# Antibody Fv variants against a DUF4160 domain-containing protein from Betaproteobacteria

Target, whose residues carry no prefix: MGTLFRFGVWRIMIYTLDHPPAHVHVVGPNGRAKIALNCQNGRPLPIAAFGMDAVLLTKLVDAVAERQDSLCEAWRQLHGST

Starting Fv, numbered sequentially along its heavy (H:) and light (L:) chains: VH: QVQLQQSGADLVRPGASVKLSCTASGFTYTSGAIHWVKQRPEQGLEWIGRIRLKSGETKYAPKFQDKATLTADTSSNTAYLQLSSLTSEDTAVYYCGRGTEFRSWGQGTTLTVSS VL: DIVMTQSQKLMSTSVGDRVSITCKASQIIDGILAWYQQKPGQSPKPLIYLVSIRVTGVPDRFTGSGSGTDFTLTINNVQSDDLADYFCLQNYGDRNTFGAGTKLELK

Computed backbone of the complex, before any changes:
């Protein structure tokens, strides 16, 4: 699975070769992050982050949170379970 | 699952104000924002604005900045749309929706502005 | 604000046909586009998010595609139950905007 959407230069992605628990990869030219999806209820949680400050990471988590239900559906369609 | 219940149909006179309500149940942690949309048959769907229920933070479409006021009561999970200086152009069905993706929609409130 | 243009206001079709409804954004919206179905007297019903992700329970004959500024909702094997208005929504920008809608009707 490629890029689902972008936030500025950052690509929000779900990989085809991956496994639960459900998460997204955030990839940019100078950094990356891994954000766990909370598909039952709750805020997504950053697992790892590189090349970004706390303000940027919070904005990325917010962008994921606003679209978390759609990202969870994309994950389920690709991997079957979250 | 989030359900949105809107206030009933209303008939009002030009120049008056009206306050429409949208109550969320089953509401979860995430977005927490209620969006409002106006629909007239020939105009389609027009986004009015949104309010974040916890913070009260609002955002409006420019067309509605002087027409609409969004408020919320977090204790009852209710968002309100107040429309002022009503004209016949305000006759429409008004919907509320949950989150920026409109994953849940209220049933709609028909507002009729008639002299 | 980002303008969403649905150039086809009305489309006539027959049961079993394949129909494509288009939506064009006035700028790149980075894959943040949704599709809704609305029947008379009802609230809009979500079909697709993020260009191509079907909502659970939506038949797989509904598919979304596109990138950049050009997006398409395709309905394969049209059923009589699919006769409705269809709207796109962008929620990429600070303010949401909808397309004006495309009505799908029987020939």
């Amino acid at each position: 699975m490629g890029t689902l959407f972008r936030f500025g230069v950052w690509r929000i992605m779900i990989y085809t070769l991956d496994h639960p628990p459900a998460h997204v990869h955030v990839v940019g030219p100078n950094g990356r992050a891994k954000i766990a999806l909370n598909c039952q209820n709750g805020r997504p949680l950053p697992i790892a982050a590189f090349g970004m400050d706390a303000v940027l990471l919070t904005k990325l988590v917010d962008a994921v949170a606003e679209r978390q239900d759609s990202l969870c559906e994309a994950w389920r369609q690709l991997h079957g379970s979250t | 699952q989030v359900q949105l219940q809107q206030s009933g149909a209303d008939l009002v006179r030009p120049g008056a104000s009206v306050k429409l309500s949208c109550t969320a149940s089953g509401f979860t942690y995430t977005s927490g924002a209620i969006h409002w949309v106006k629909q007239r048959p020939e105009q389609g769907l027009e986004w009015i604005g949104r309010i974040r229920l916890k913070s009260g933070e609002t955002k409006y479409a420019p067309k509605f900045q002087d027409k609409a006021t969004l408020t919320a009561d977090t204790s009852s999970n209710t968002a309100y749309l107040q429309l002022s200086s009503l004209t016949s152009e305000d006759t429409a069905v008004y919907y509320c929706g949950r989150g920026t993706e409109f994953r849940s929609w209220g049933q709609g409130t028909t507002l009729t502005v008639s002299s | 604000d980002i303008v969403m243009t649905q150039s086809q206001k009305l489309m006539s079709t027959s049961v079993g046909d394949r129909v494509s409804i288009t939506c064009k954004a006035s700028q790149i919206i980075d894959g943040i586009l949704a599709w809704y179905q609305q029947k008379p007297g009802q609230s809009p019903k979500p079909l697709i998010y993020l260009v191509s992700i079907r909502v659970t329970g939506v038949p797989d004959r509904f598919t979304g595609s596109g990138s950049g500024t050009d997006f398409t909702l395709t309905i394969n094997n049209v059923q009589s139950d699919d006769l409705a208005d269809y709207f796109c929504l962008q929620n990429y920008g600070d303010r949401n905007t909808f397309g004006a809608g495309t009505k799908l009707e029987l020939k």

All structures and binding changes here are computed predictions, not measurements.

## H:E101->D and L:I53->T

In the starting design, our baseline, H:E101 in CDR-H3 lies against R67 and hydrogen-bonds to S70, while L:I53 in CDR-L2 rests on E73 and A74. Following these replacements, the complex shows impaired predicted binding. H:D101 keeps only the S70 bond, and L:T53 just grazes Q77. The Fv repositions, gaining bonds to E66 but losing light-chain contacts with R6, R67 and S70, which may explain the decline.

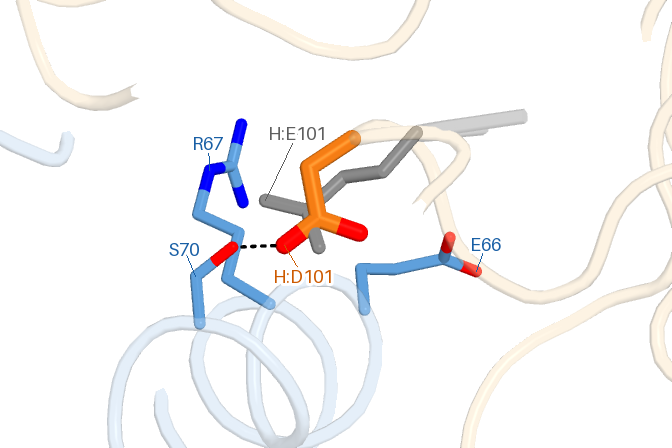
H:E101->D near E66, R67 and S70, with the old side chain gray, the new one orange and target residues blue. Only one of the repeated predictions is pictured each time, with dashes for its possible hydrogen bonds; the description keeps to bonds found in a majority of the models.

## L:G31->L and L:I32->W

In CDR-L1, L:G31 brushes L4 and F5, and L:I32 sits against F5 and R67. Against the baseline, this variant likely loses on binding. L:L31 finds no stable partner, while L:W32 spreads across L4, F5, R67, S70 and L71. The added bulk may displace the loop, since L:D30 loses its hold on R6.

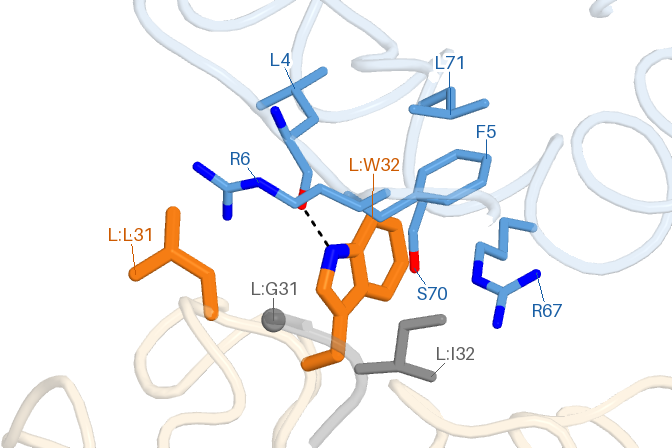
L:I32->W and L:G31->L near L4, F5, R6 and R67.

## H:E101->M and H:R103->Q

H:E101 bonds to S70, as does H:R103, which also lies against D69 and forms a salt bridge with E73. This mutant should bind far less avidly than the baseline. No reliable binding arrangement emerges, so the cause is uncertain, though both CDR-H3 charges are gone.

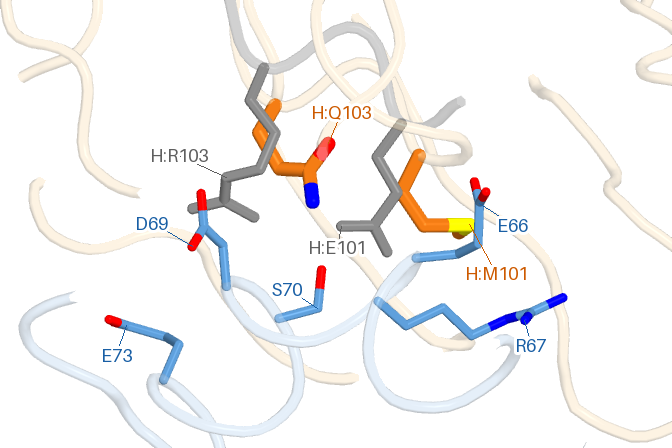
H:R103->Q and H:E101->M near R67, D69, S70 and E73.

## H:R103->N and L:N91->R

H:R103 pairs with E73, and the backbone of L:N91 in CDR-L3 bonds to R67. The predicted verdict is a greatly impaired binder. H:N103 keeps D69 and S70 but loses the salt bridge. L:R91 pairs with E66, yet brings positive charge close to R67. Either the lost bridge or the repulsion could be responsible.

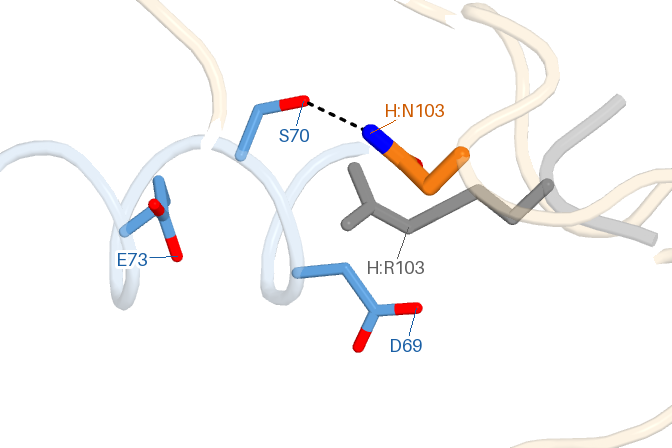
H:R103->N near D69, S70 and E73.

## H:E101->D and L:G31->K

H:E101 contacts R67 and S70, while L:G31 only skims L4 and F5. The pair is a predicted gain for binding and becomes the baseline. The Fv resettles, and H:D101 bonds to the backbone of D69 and S70 and to the S70 side chain, despite D69's nearby negative charge. Its own backbone, H:A33's backbone and H:H35 all bond to E66. L:K31 has no persistent contact here. The polar network probably helps, but aspartate also appeared in a losing variant, so context matters.

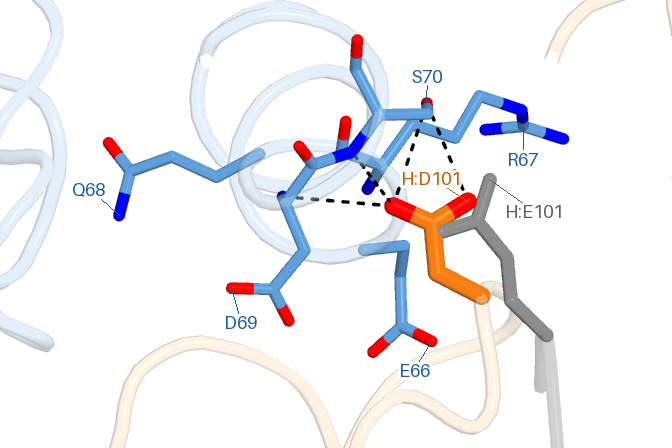
H:E101->D near E66, R67, D69 and S70.

## H:A33->L and H:D101->E

H:A33 in CDR-H1 bonds to E66 through its backbone, and H:D101 engages E66, R67, D69 and S70. Following these replacements, modelled binding is impaired. H:L33 hardly reaches E66, H:H35 loses its bond there, and H:E101 gives up E66 and D69. Both larger side chains may fit this close approach poorly.

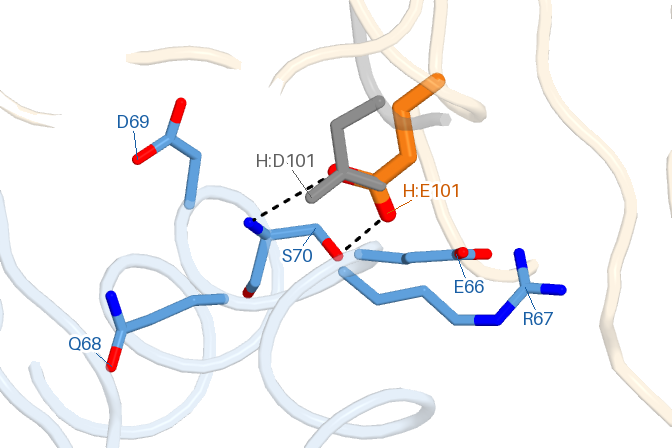
H:D101->E near E66, R67, D69 and S70.

## H:A33->S and H:T100->S

Both residues bond to E66 through their backbones, and H:T100 in CDR-H3 also leans on E66 and R67. This variant likely wins on binding and is carried forward. The H:S33 hydroxyl bonds to E66, and H:S100 adds a side-chain bond to that residue's backbone. L:D30 also gains contacts with F5 and R6. Small hydroxyls plausibly supply hydrogen bonds without crowding.

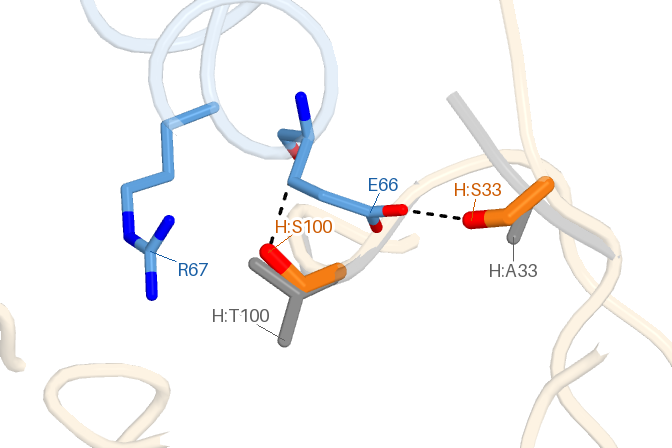
H:T100->S and H:A33->S near E66 and R67.

## H:R52->Q and L:I53->T

H:R52 in CDR-H2 touches D62 and forms a salt bridge with E66, while L:I53 covers E73, A74 and Q77. The mutant should bind about as well as the baseline, which stays. H:Q52 loses the bridge, but L:T53 keeps E73 and bonds to Q77, and the H:S33 backbone bonds to E66. These changes may offset each other.

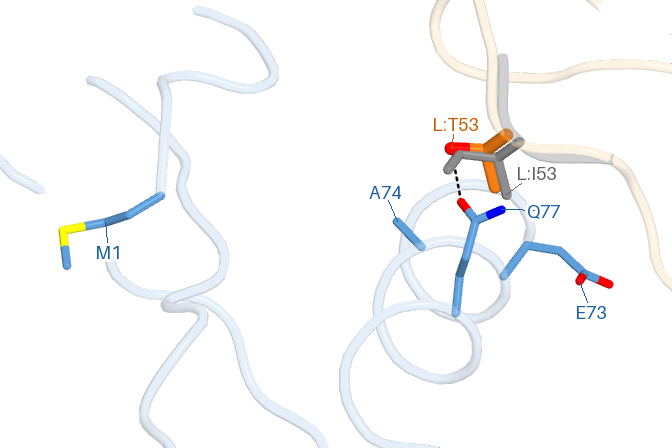
L:I53->T near E73, A74 and Q77.

## H:T30->I and L:T56->S

H:T30 in CDR-H1 grazes R43, and L:T56 in CDR-L2 bonds to E73 through both backbone and side chain. The predicted verdict is an equivalent binder, and neither replacement is kept. H:I30 makes no lasting contact. L:S56 preserves both bonds, suggesting that threonine's methyl group is dispensable.

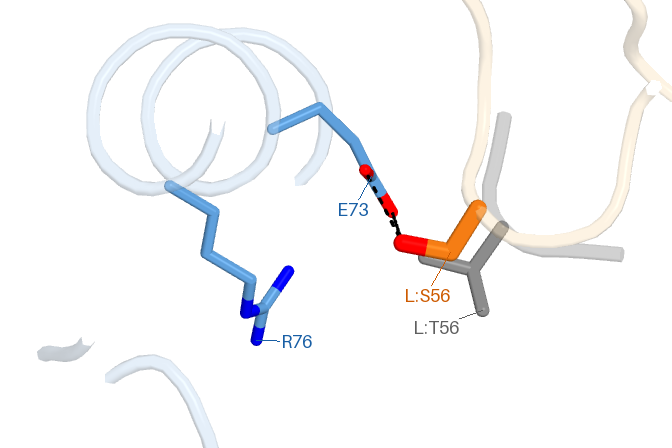
L:T56->S near E73 and R76.

## H:S33->Y and L:K31->Y

H:S33 bonds to E66, and in the current baseline L:K31 makes a backbone-to-backbone bond with L4. The two tyrosines are a predicted loss for binding. Each rests against the same partner without the hydrogen bond. H:R52 also loses D62 and E66 and approaches the like-charged R43. The rings may be too bulky for the earlier geometry.

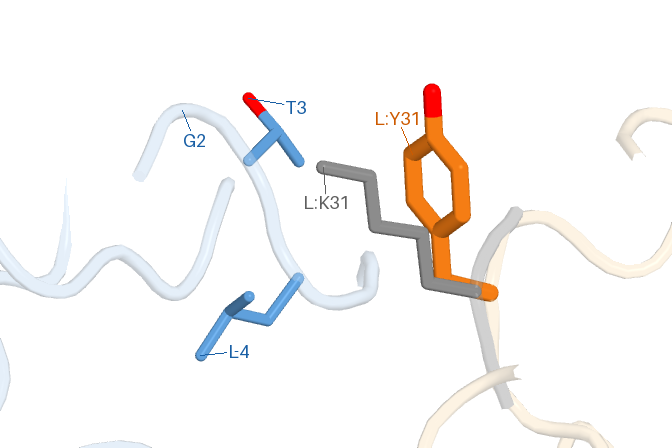
L:K31->Y near G2, T3 and L4.

## H:R52->K and L:N91->S

H:R52 spans D62 and E66, and the L:N91 backbone bonds to R67. With these replacements, the complex shows weaker predicted binding. H:K52 pairs only with D62. L:S91 keeps its bond, but L:Y92 loses R67 and L:D30 loses F5 and R6. As glutamine at H:52 was tolerated, these light-chain losses may matter more than the missing E66 bridge.

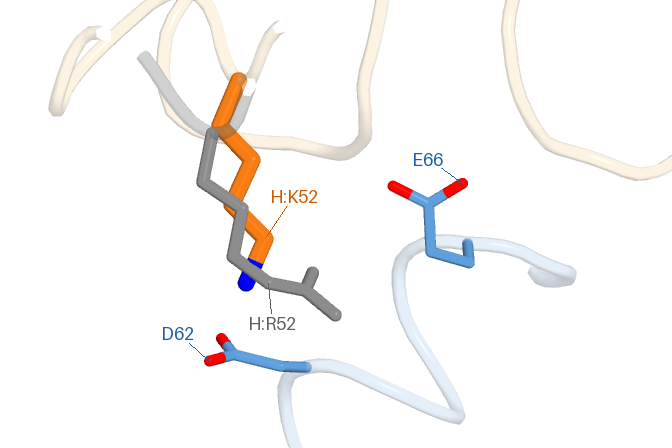
H:R52->K near D62 and E66.

## H:R98->N and H:D101->Y

H:R98 in CDR-H3 lightly contacts N41 and D69, while H:D101 bonds to D69 and S70. Against the baseline, this variant likely loses by a wide margin. H:N98 remains peripheral, and H:Y101 lies against R67 and S70 without any of aspartate's hydrogen bonds. Their loss is the likeliest cause.

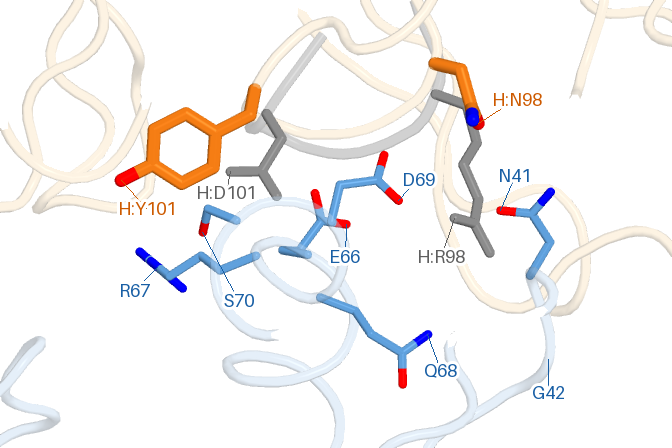
H:D101->Y and H:R98->N near N41, R67, D69 and S70.

## H:H35->K and H:R52->N

H:H35 in CDR-H1 hydrogen-bonds to E66, and H:R52 contacts both E66 and D62. This mutant should bind less avidly than the baseline. H:K35 scarcely reaches E66, H:N52 disengages, and H:S100 trades backbone bonds with E66 for bonds to Q68 and D69. Positive charge alone apparently cannot preserve the network around E66.

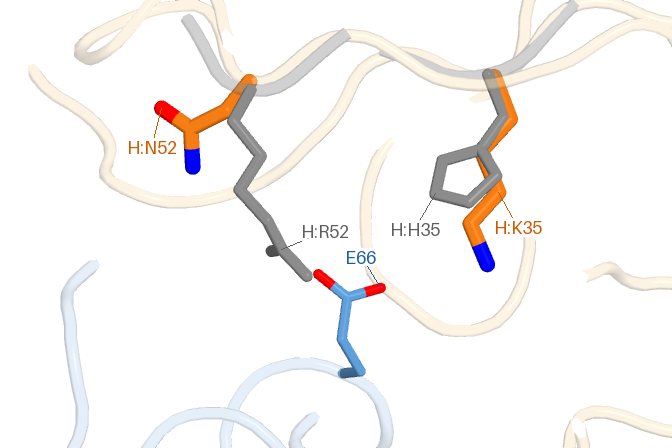
H:R52->N and H:H35->K near E66, with the old binder laid onto the new pose.

## H:S33->T and H:D101->Q

H:S33 bonds to E66, and H:D101 to D69 and S70. The computed verdict is an impaired binder. H:T33 makes no consistent contact, H:H35 lets go of E66, and H:Q101 keeps S70 but loses D69. Even an extra methyl at H:33, or extra length at H:101, may disturb the fit.

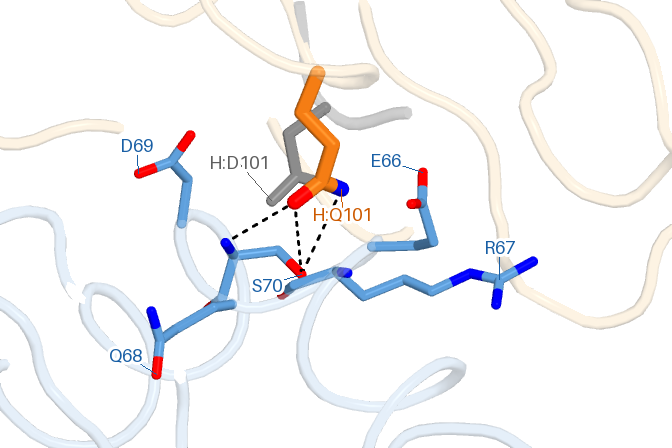
H:D101->Q near R67, D69 and S70.

## H:G99->N and L:Y49->S

H:G99 in CDR-H3 skims E66, and framework residue L:Y49 lies across S70 and E73. The pair is predicted to be about binding-neutral and is not kept. H:N99 bonds to the A65 backbone and rests on E66, while L:S49 bonds to S70. These contacts may compensate for the lost ring.

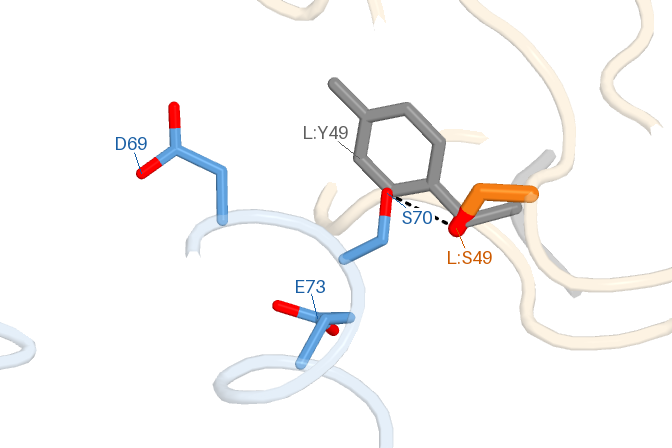
L:Y49->S near D69, S70 and E73.

## H:D101->Y and L:I53->N

H:D101 bonds to D69 and S70, and L:I53 covers E73, A74 and Q77. Following these replacements, predicted binding is severely impaired. The model finds no dependable placement, so contacts offer no explanation. Tyrosine at H:101 is the main suspect, since it features in an earlier large loss.

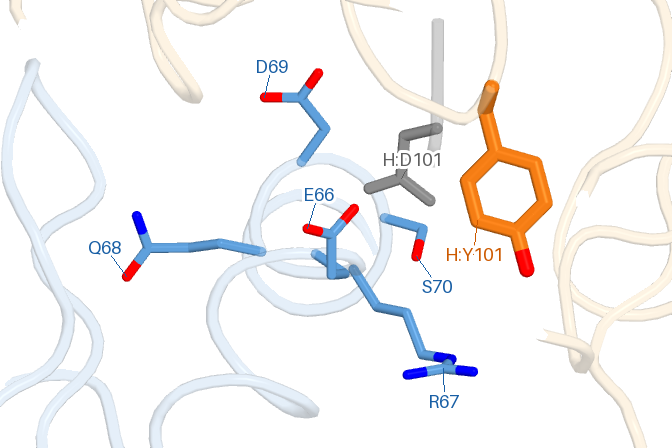
H:D101->Y near R67, D69 and S70.

## L:I32->L and L:R95->T

L:I32 now touches only F5, and L:R95 in CDR-L3 has no regular target partner. This variant likely wins on binding and becomes the baseline. L:L32 reaches both F5 and R67, perhaps because leucine branches farther from the backbone without tryptophan's bulk. L:T95 stays clear of the target, though an indirect contribution is possible.

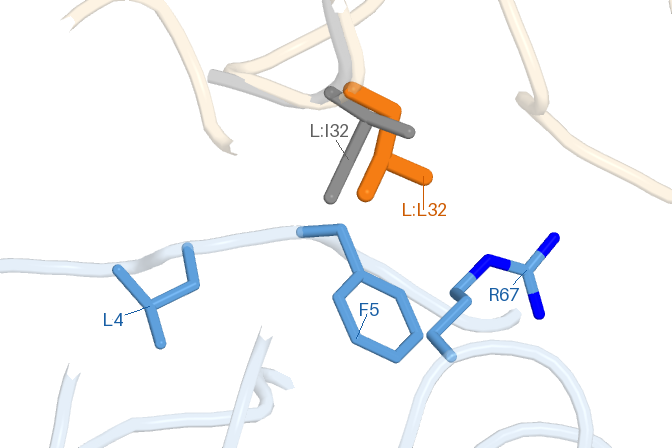
L:I32->L near L4, F5 and R67.

## H:S31->E and H:G99->Q

H:S31 in CDR-H1 bonds to R43, and H:G99 sits at the edge of E66. The mutant should bind much as the baseline does and is not adopted. H:E31 forms a salt bridge with R43, H:Q99 contacts A65 and E66, and H:Y29 engages N41 through R43. The contacts do not explain why these additions bring no gain.

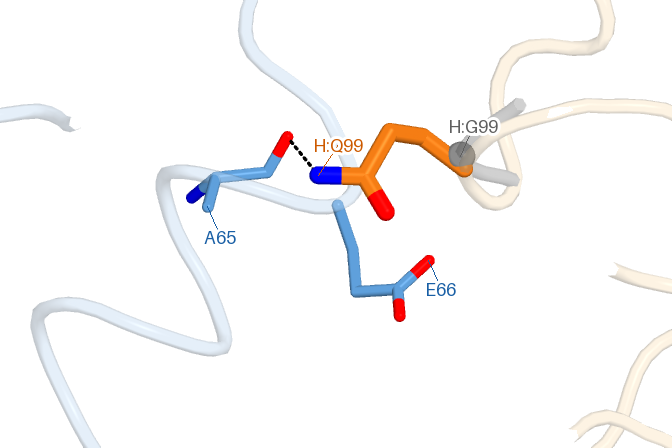
H:G99->Q near A65 and E66.

## What the predictions favor

The best design carries H:A33->S, H:T100->S, H:E101->D, L:G31->K, L:I32->L and L:R95->T. It is predicted to bind far better than the start, with a confidently modelled interface.

Final Fv: VH: QVQLQQSGADLVRPGASVKLSCTASGFTYTSGSIHWVKQRPEQGLEWIGRIRLKSGETKYAPKFQDKATLTADTSSNTAYLQLSSLTSEDTAVYYCGRGSDFRSWGQGTTLTVSS VL: DIVMTQSQKLMSTSVGDRVSITCKASQIIDKLLAWYQQKPGQSPKPLIYLVSIRVTGVPDRFTGSGSGTDFTLTINNVQSDDLADYFCLQNYGDTNTFGAGTKLELK

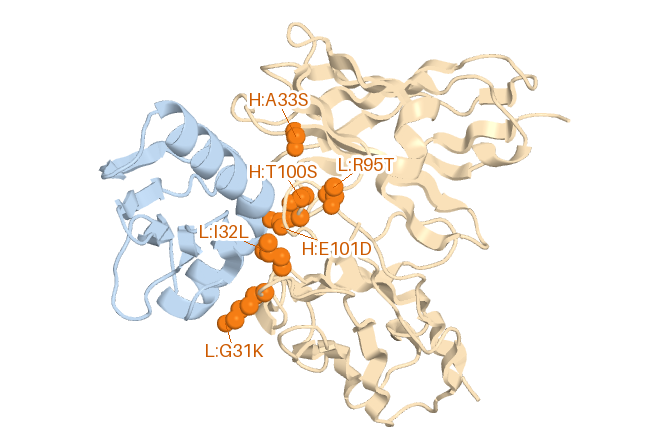
The final complex, with the target pale blue, the binder pale orange and side chains that differ from the start as orange spheres.

Because replacements came in pairs, individual preferences are inferred. The predictions favor compact polar residues against the target helix from E66 to S70: serine at H:33 and H:100 and histidine at H:35 around E66, with aspartate at H:101 bonding to D69 and S70. Farther along, E73 suits arginine at H:103 and a hydroxyl at L:56.

On the light chain, the predictions favor a medium aliphatic side chain at L:32 against F5 and R67, supported by L:D30 at R6 and the L:K31 backbone at L4. H:R52 pairs with D62 and E66, although glutamine is tolerated in one combination. H:30, H:31, H:99 and L:49 also accept changes without a net predicted gain.

Avoid side chains larger than serine at H:33, bulky residues at L:31 and L:32, and arginine at L:91 beside R67. The largest predicted losses all involve methionine or tyrosine at H:101, or removal of arginine from H:103.